Biochemist: The target is a DUF2642 domain-containing protein from Solibacillus.

Target sequence: MSRKLLNTQLEMFLKREITVAVGEDLITGTLEAVKQDFLILTESINTYERESITRIIVLSQISYIQVPL

Starting nanobody, numbered sequentially along the chain: QVQLVESGGGLVQPGGSLRLSCVASGFTLSSGSINYMGWFRQAPGKEREGLSLIDLRGDIYTSYSDSVKGRFTISRDNAKNTVYLQMNSLKPEDTAVYYCVAVRLRGDDVTPYWGQGTQVTVSS

Co-folded model of the target and the binder:
């Protein structure tokens, strides 16, 4: 799948929670941005304190993506 | 204002090593104004692929692409305002233009800044 097609599909899930597989890791967070070469996820680590971690994920390193139903 | 200048590329034999440098201007690595820096490469006829990124506000981001894992190491020197890519055990398939990137996050705005690239050629 070309990166342009993947980016177009991912833009439909902006501000929604997705899971991305990078190597053997699964990263779940809110999709904040999709750019040509990477995406930005915000992972909540403490909902009560509203703490979050911003993750930059390189598109070429993604094995697969899980999206909500 | 943000400018990135890569250097250190060249011609190297398989199994050799190179160290790329990315000198930043228009910001300081330690100021926190830029969130991430790192390295991408693009071989002829291929899409640009990401190699590694570091979080300038925290620890070094250590997720590497499988193709370079164990062979490439990203690092930084705040005093020299420079990010490095140490490339060991080079292979012909590492031949590409290597780009430095800096990424600023401002709320929903995500702005990448790219250097002009440095050529790395691995050939016997």

Structural biologist: Every structure and effect on binding here is computed, not measured, and reflects how a prediction model judges the interface.

Biochemist: What does p.Tyr36Phe + p.Thr111Tyr do to the nanobody?

Structural biologist: In CDR1, Tyr36 hydrogen-bonds to the backbone of target Thr54 and rests against target Ile56; Thr111 in CDR3 has no steady contact. Predicted affinity falls, so the starting design stays. The variant cannot be placed reliably, and neither substitution can be singled out.

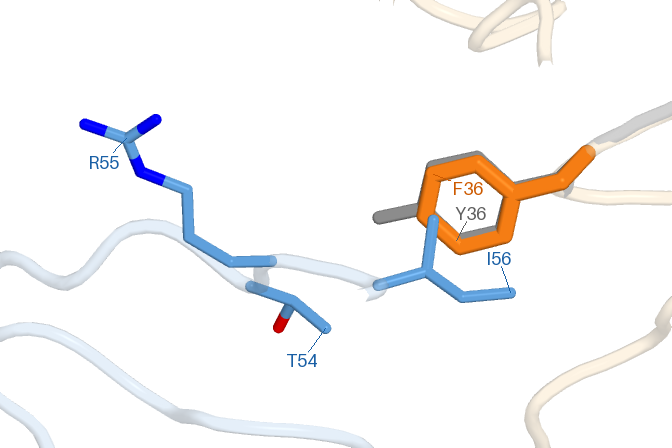
Binder p.Tyr36Phe overlaid on the earlier pose, with the old side chain gray, the new one orange and target Thr54, Arg55 and Ile56 blue. Here and below, any dashes link polar atoms that lie close in one sampled model; the text counts only contacts that most of the models share.

Biochemist: And p.Leu53Phe + p.Pro112Ile?

Structural biologist: Leu53 in CDR2 touches target Ile56 and Val58, and Pro112 in CDR3 touches target Phe38. This variant is less likely to bind, by the model. Larger side chains may fit poorly here, but no dependable pose shows it.

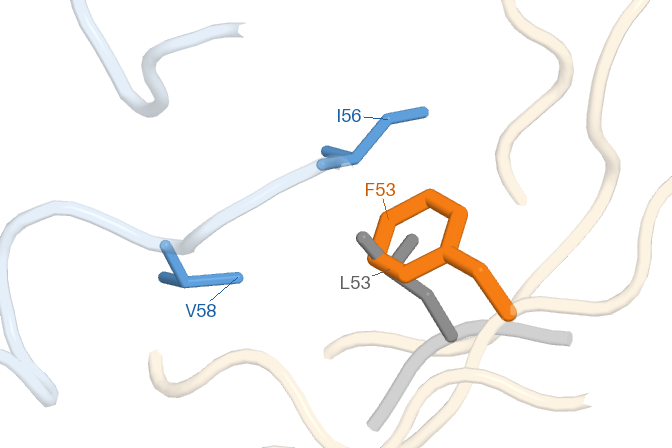
Binder p.Leu53Phe beside target Ile56 and Val58.

Biochemist: What about p.Tyr36Phe + p.Gly107Asp?

Structural biologist: Tyr36 again starts against target Thr54 and Ile56, while Gly107 in CDR3 has no regular partner. Predicted affinity rises sharply, making this the working design. Phe36 packs against both target residues without the hydrogen bond, and binder Leu105 now reaches target Thr54. Asp107 makes no lasting contact, so nonpolar packing at 36 is a plausible cause, though the pair does not isolate it.

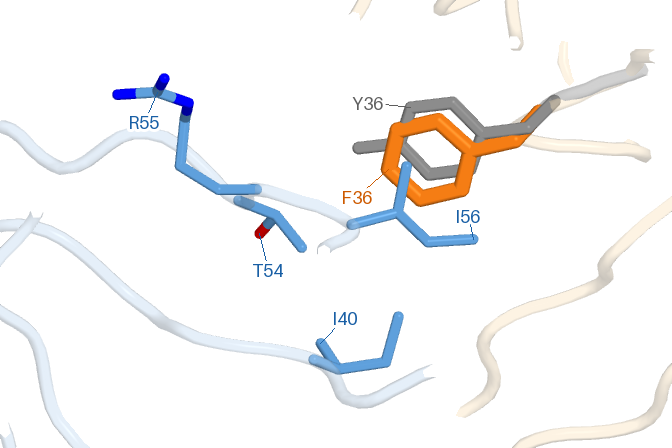
Binder p.Tyr36Phe among target Ile40, Thr54, Arg55 and Ile56.

Biochemist: How does p.Phe36Met + p.Pro112Phe fare?

Structural biologist: Phe36 lies on target Thr54 and Ile56, and Pro112 on target Phe38. Predicted affinity is much lower, with no trustworthy pose. Losing the flat ring, the proline's rigidity or both could be responsible.

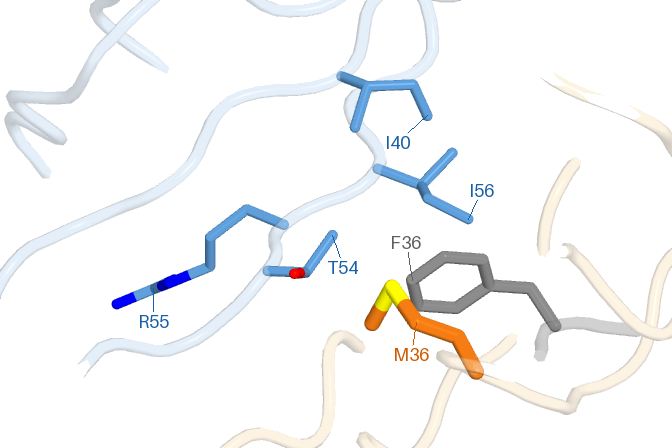
Binder p.Phe36Met near target Thr54 and Ile56.

Biochemist: And p.Asp55Glu + p.Thr62Val, in CDR2?

Structural biologist: Asp55 only grazes target Thr54, as Thr62 does target Ile56. Predicted affinity falls. Neither replacement keeps a steady contact, and binder Leu51 loses its backbone hydrogen bond to target Gln61. These small shifts do not clearly explain the result.

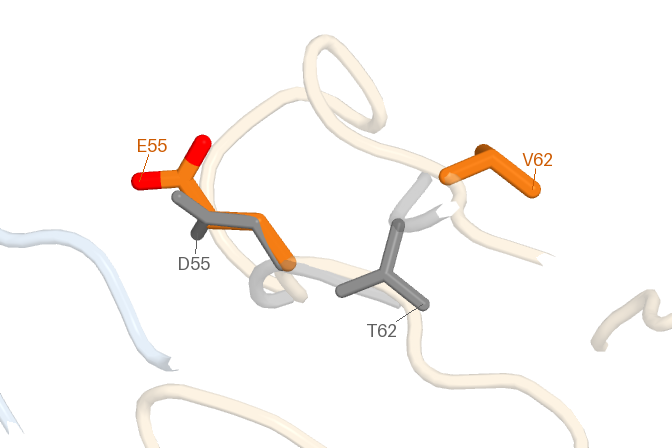
Binder p.Asp55Glu + p.Thr62Val, with the old binder overlaid on the new pose.

Biochemist: What happens with p.Asp108Glu + p.Val110Leu, in CDR3?

Structural biologist: Asp108 brushes target Lys15. Val110 nestles among target Ala33, Lys35, Phe38 and Ile40, with a backbone hydrogen bond to that Lys35. The variant is far less likely to bind, by the model, and its placement is uncertain. Both side chains lengthen, which the snug site around 110 may not tolerate.

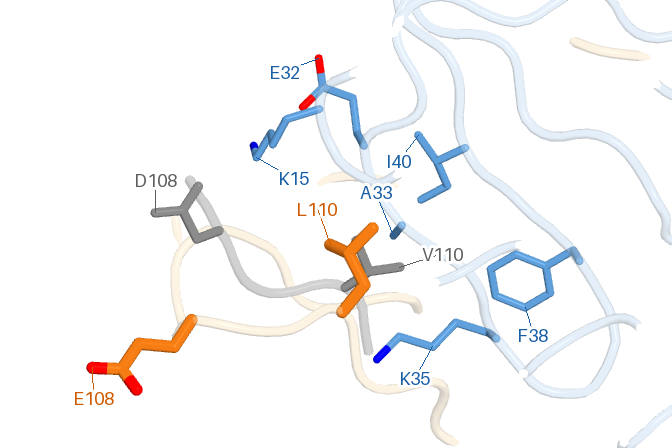
Binder p.Asp108Glu + p.Val110Leu with target Lys15, Glu32, Ala33, Lys35, Phe38 and Ile40.

Biochemist: What about p.Phe36Leu alone?

Structural biologist: This replaces the ring covering target Thr54 and Ile56. Predicted affinity falls steeply, and no reliable pose emerges. Leucine is also hydrophobic, so this target strand probably favors a broad aromatic face.

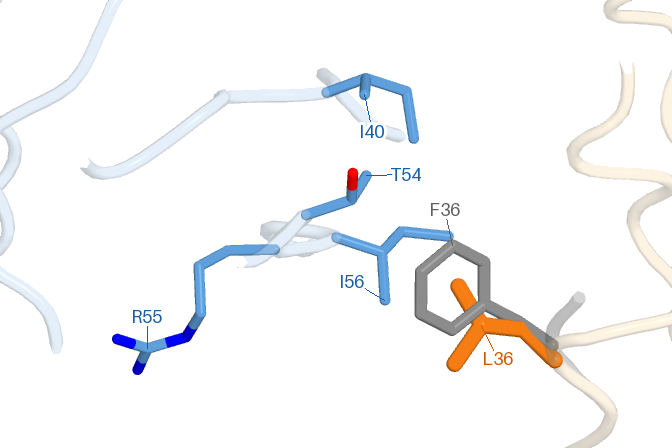
Binder p.Phe36Leu overlaid on the earlier pose, near target Thr54 and Ile56.

Biochemist: And p.Gly58Arg + p.Leu105Ile?

Structural biologist: Gly58 in CDR2 has no stable contact, while Leu105 in CDR3 touches target Ile40 and Thr54. Predicted affinity is higher, and this becomes the working design. Arg58 packs against target Ile53, Ile105 keeps only target Ile40, and binder Tyr64 gains target Val58 and Gln61, though some other contacts go. Arginine's long hydrocarbon stem may add useful packing, but either substitution could account for the gain.

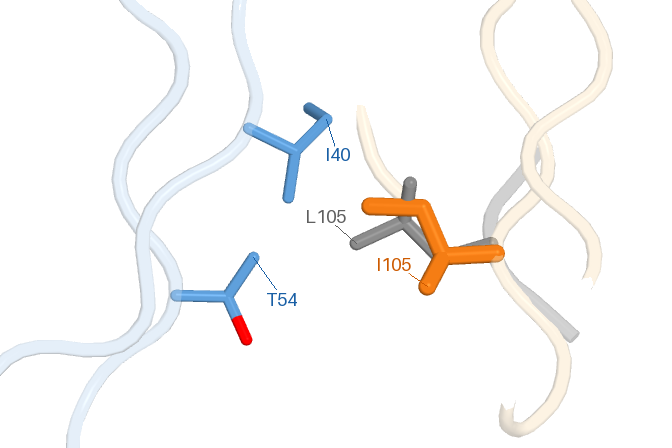
Binder p.Leu105Ile beside target Ile40 and Thr54.

Biochemist: What does p.Arg58Ser + p.Val103Ile do?

Structural biologist: Arg58 meets target Ile53, and Val103 in CDR3 meets target Phe38. Predicted affinity is essentially unchanged, so the working design stays. Ile103 keeps its partner, while Ser58 has none. Either the arginine contact matters little or other changes offset its loss.

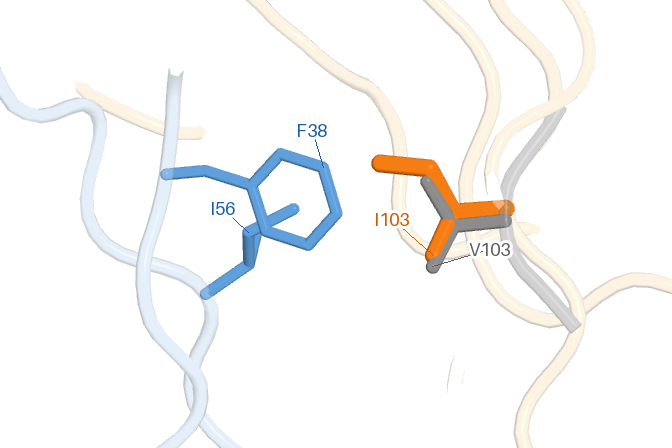
Binder p.Val103Ile near target Phe38 and Ile56.

Biochemist: And p.Arg58Phe + p.Val110Leu?

Structural biologist: Arg58 starts on target Ile53, and Val110 among target Ala33, Lys35, Phe38 and Ile40. Predicted affinity is far lower, with the pose unresolved. Both variants containing Leu110 do badly, hinting at a size or shape limit, although neither isolates it.

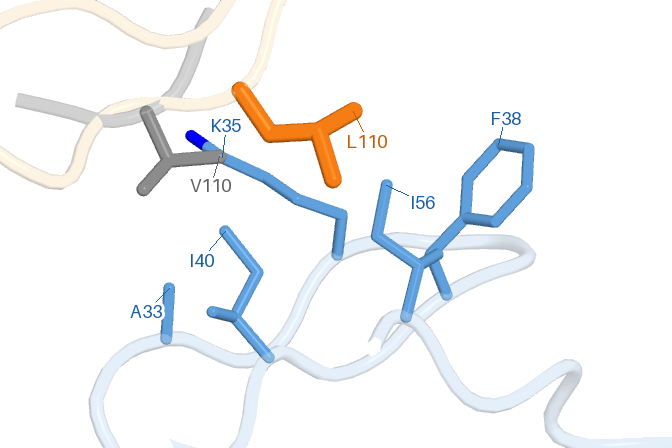
Binder p.Val110Leu among target Ala33, Lys35, Phe38 and Ile40.

Biochemist: How about p.Val103Met + p.Val110Tyr?

Structural biologist: Both valines touch target Phe38, with Val110 also holding its other three neighbors. The variant is much less likely to bind, by the model. Met103 adds target Ile56, but Tyr110 retains only target Ala33 and Ile40 and loses the backbone hydrogen bond. The ring probably cannot settle where valine does, though Met103 may contribute.

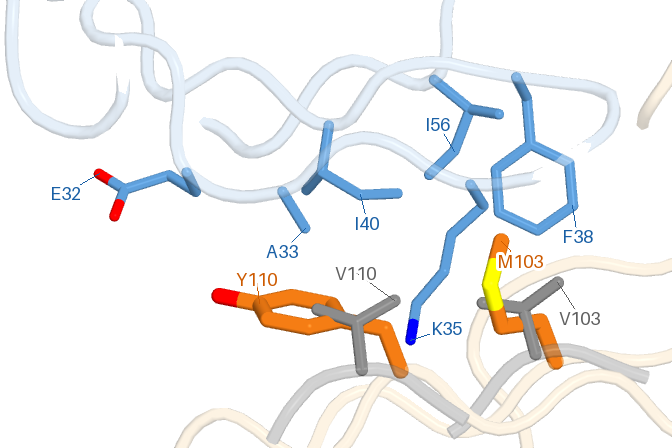
Binder p.Val103Met + p.Val110Tyr with target Ala33, Lys35, Phe38, Ile40 and Ile56.

Biochemist: What about p.Asp107Gly?

Structural biologist: Asp107 has no consistent contact with the target. Predicted affinity rises, and this becomes the working design. Gly107 has none either, so contacts do not explain the gain; loop flexibility might. It also suggests that Phe36 drove the earlier improvement when the two arrived together.

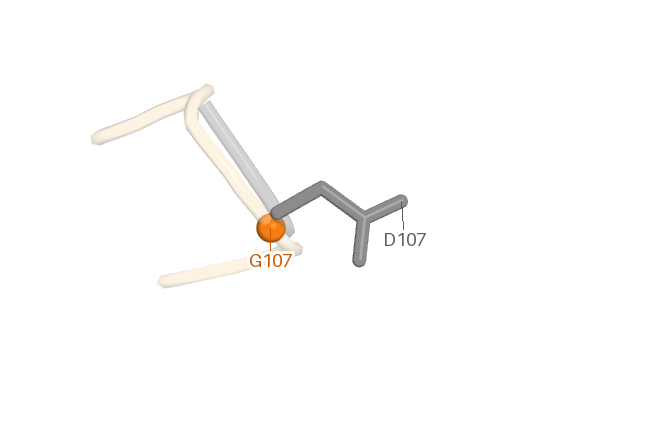
Binder p.Asp107Gly, with no target residue close enough to draw.

Biochemist: And p.Pro112Ile alone?

Structural biologist: Pro112 sits against target Phe38. Predicted affinity falls sharply, leaving no credible pose. Proline's ring may both fit that aromatic side chain and hold CDR3 in shape.

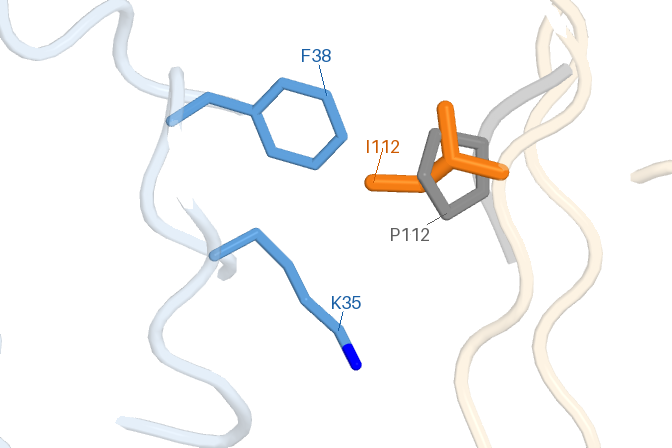
Binder p.Pro112Ile beside target Lys35 and Phe38.

Biochemist: What happens with p.Tyr61Ile + p.Thr111Pro?

Structural biologist: Neither Tyr61 in CDR2 nor Thr111 steadily touches the target. Predicted affinity is much lower. The nanobody docks differently, with Ile61 against target Glu51 and forming backbone-to-backbone hydrogen bonds with target Ser52 and Thr54. Pro111 finds no partner but may distort CDR3; the cause remains unclear.

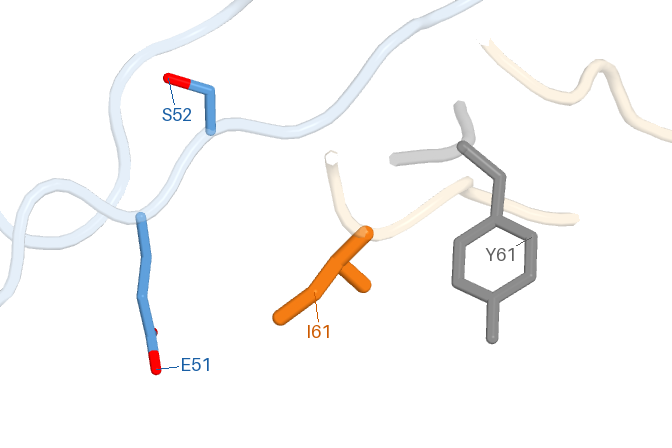
Binder p.Tyr61Ile near target Glu51 and Ser52, with the old binder overlaid on the new pose.

Biochemist: And p.Phe36Ile + p.Asp108Trp?

Structural biologist: Phe36 covers target Thr54 and Ile56, while Asp108 forms a salt bridge with target Lys15, close to the like-charged target Glu32. This variant is far less likely to bind, by the model. Its contacts cannot be assigned, but removing either the ring at 36 or the charge at 108 could be costly.

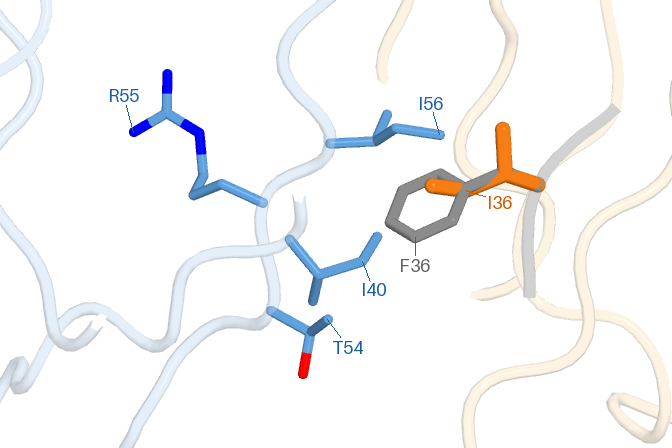
Binder p.Phe36Ile overlaid on the earlier pose, near target Thr54 and Ile56.

Biochemist: How does p.Asp108Lys fare?

Structural biologist: Asp108 has an attractive neighbor in target Lys15 and a repulsive one in target Glu32. Predicted affinity falls steeply, and the pose is undetermined. Complementing that lysine apparently matters more than complementing the glutamate, although the extra length may also hurt.

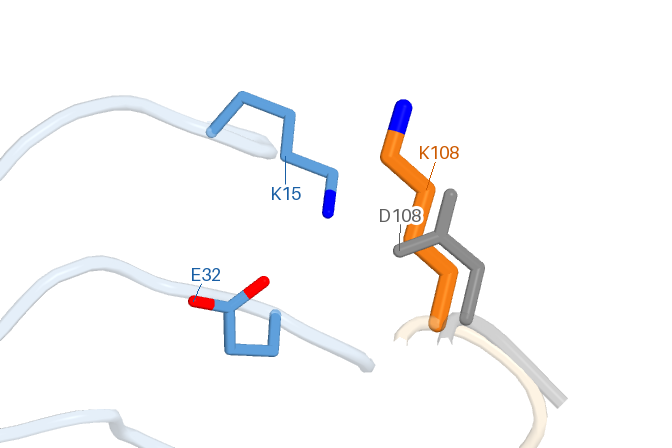
Binder p.Asp108Lys overlaid on the earlier pose, with target Lys15 and Glu32.

Biochemist: And p.Phe36Leu + p.Arg58Ala?

Structural biologist: Phe36 contacts target Thr54 and Ile56, and Arg58 contacts target Ile53. Predicted affinity is far lower, without a convincing pose. Leu36 alone has a similar effect, so losing the ring is probably enough.

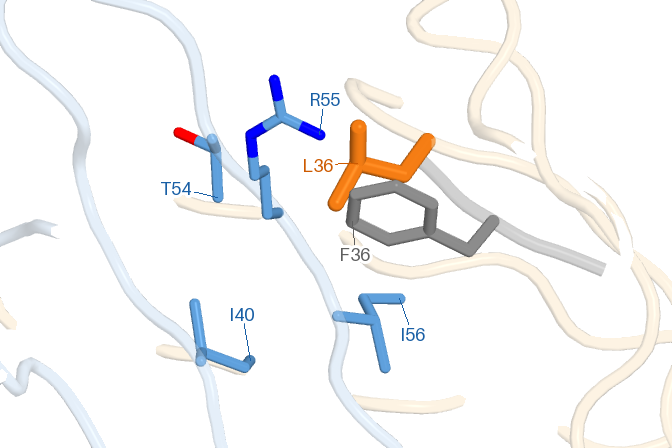
Binder p.Phe36Leu near target Ile40, Thr54, Arg55 and Ile56.

Biochemist: Which design comes out best overall?

Structural biologist: The working design carrying p.Tyr36Phe + p.Gly58Arg + p.Leu105Ile, whose predicted affinity is far higher than the start's.

Its sequence: QVQLVESGGGLVQPGGSLRLSCVASGFTLSSGSINFMGWFRQAPGKEREGLSLIDLRRDIYTSYSDSVKGRFTISRDNAKNTVYLQMNSLKPEDTAVYYCVAVRIRGDDVTPYWGQGTQVTVSS

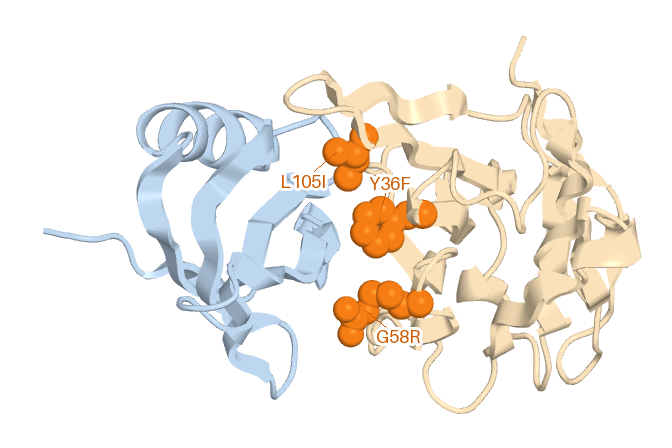
The whole final complex, with the target pale blue, the binder pale orange and side chains differing from the start as orange spheres.

Biochemist: So what does this target want from a binder?

Structural biologist: The predictions favor closely fitted nonpolar side chains against its strands: phenylalanine at binder position 36 over target Thr54 and Ile56, compact valine at 110 beside target Phe38 and Ile40, and proline at 112 against target Phe38. They also favor aspartate at 108, facing target Lys15. Framework Glu47 and Arg48 form modelled salt bridges with target Arg3 and Asp37, respectively, though no variant tests them.

Binder positions 58 and 103 appear to allow some variation, and glycine is preferred to aspartate at 107. The predictions argue against nonaromatic residues at 36, larger ones at 110, a positive charge at 108 and replacing Pro112, with the evidence at 110 resting on paired substitutions.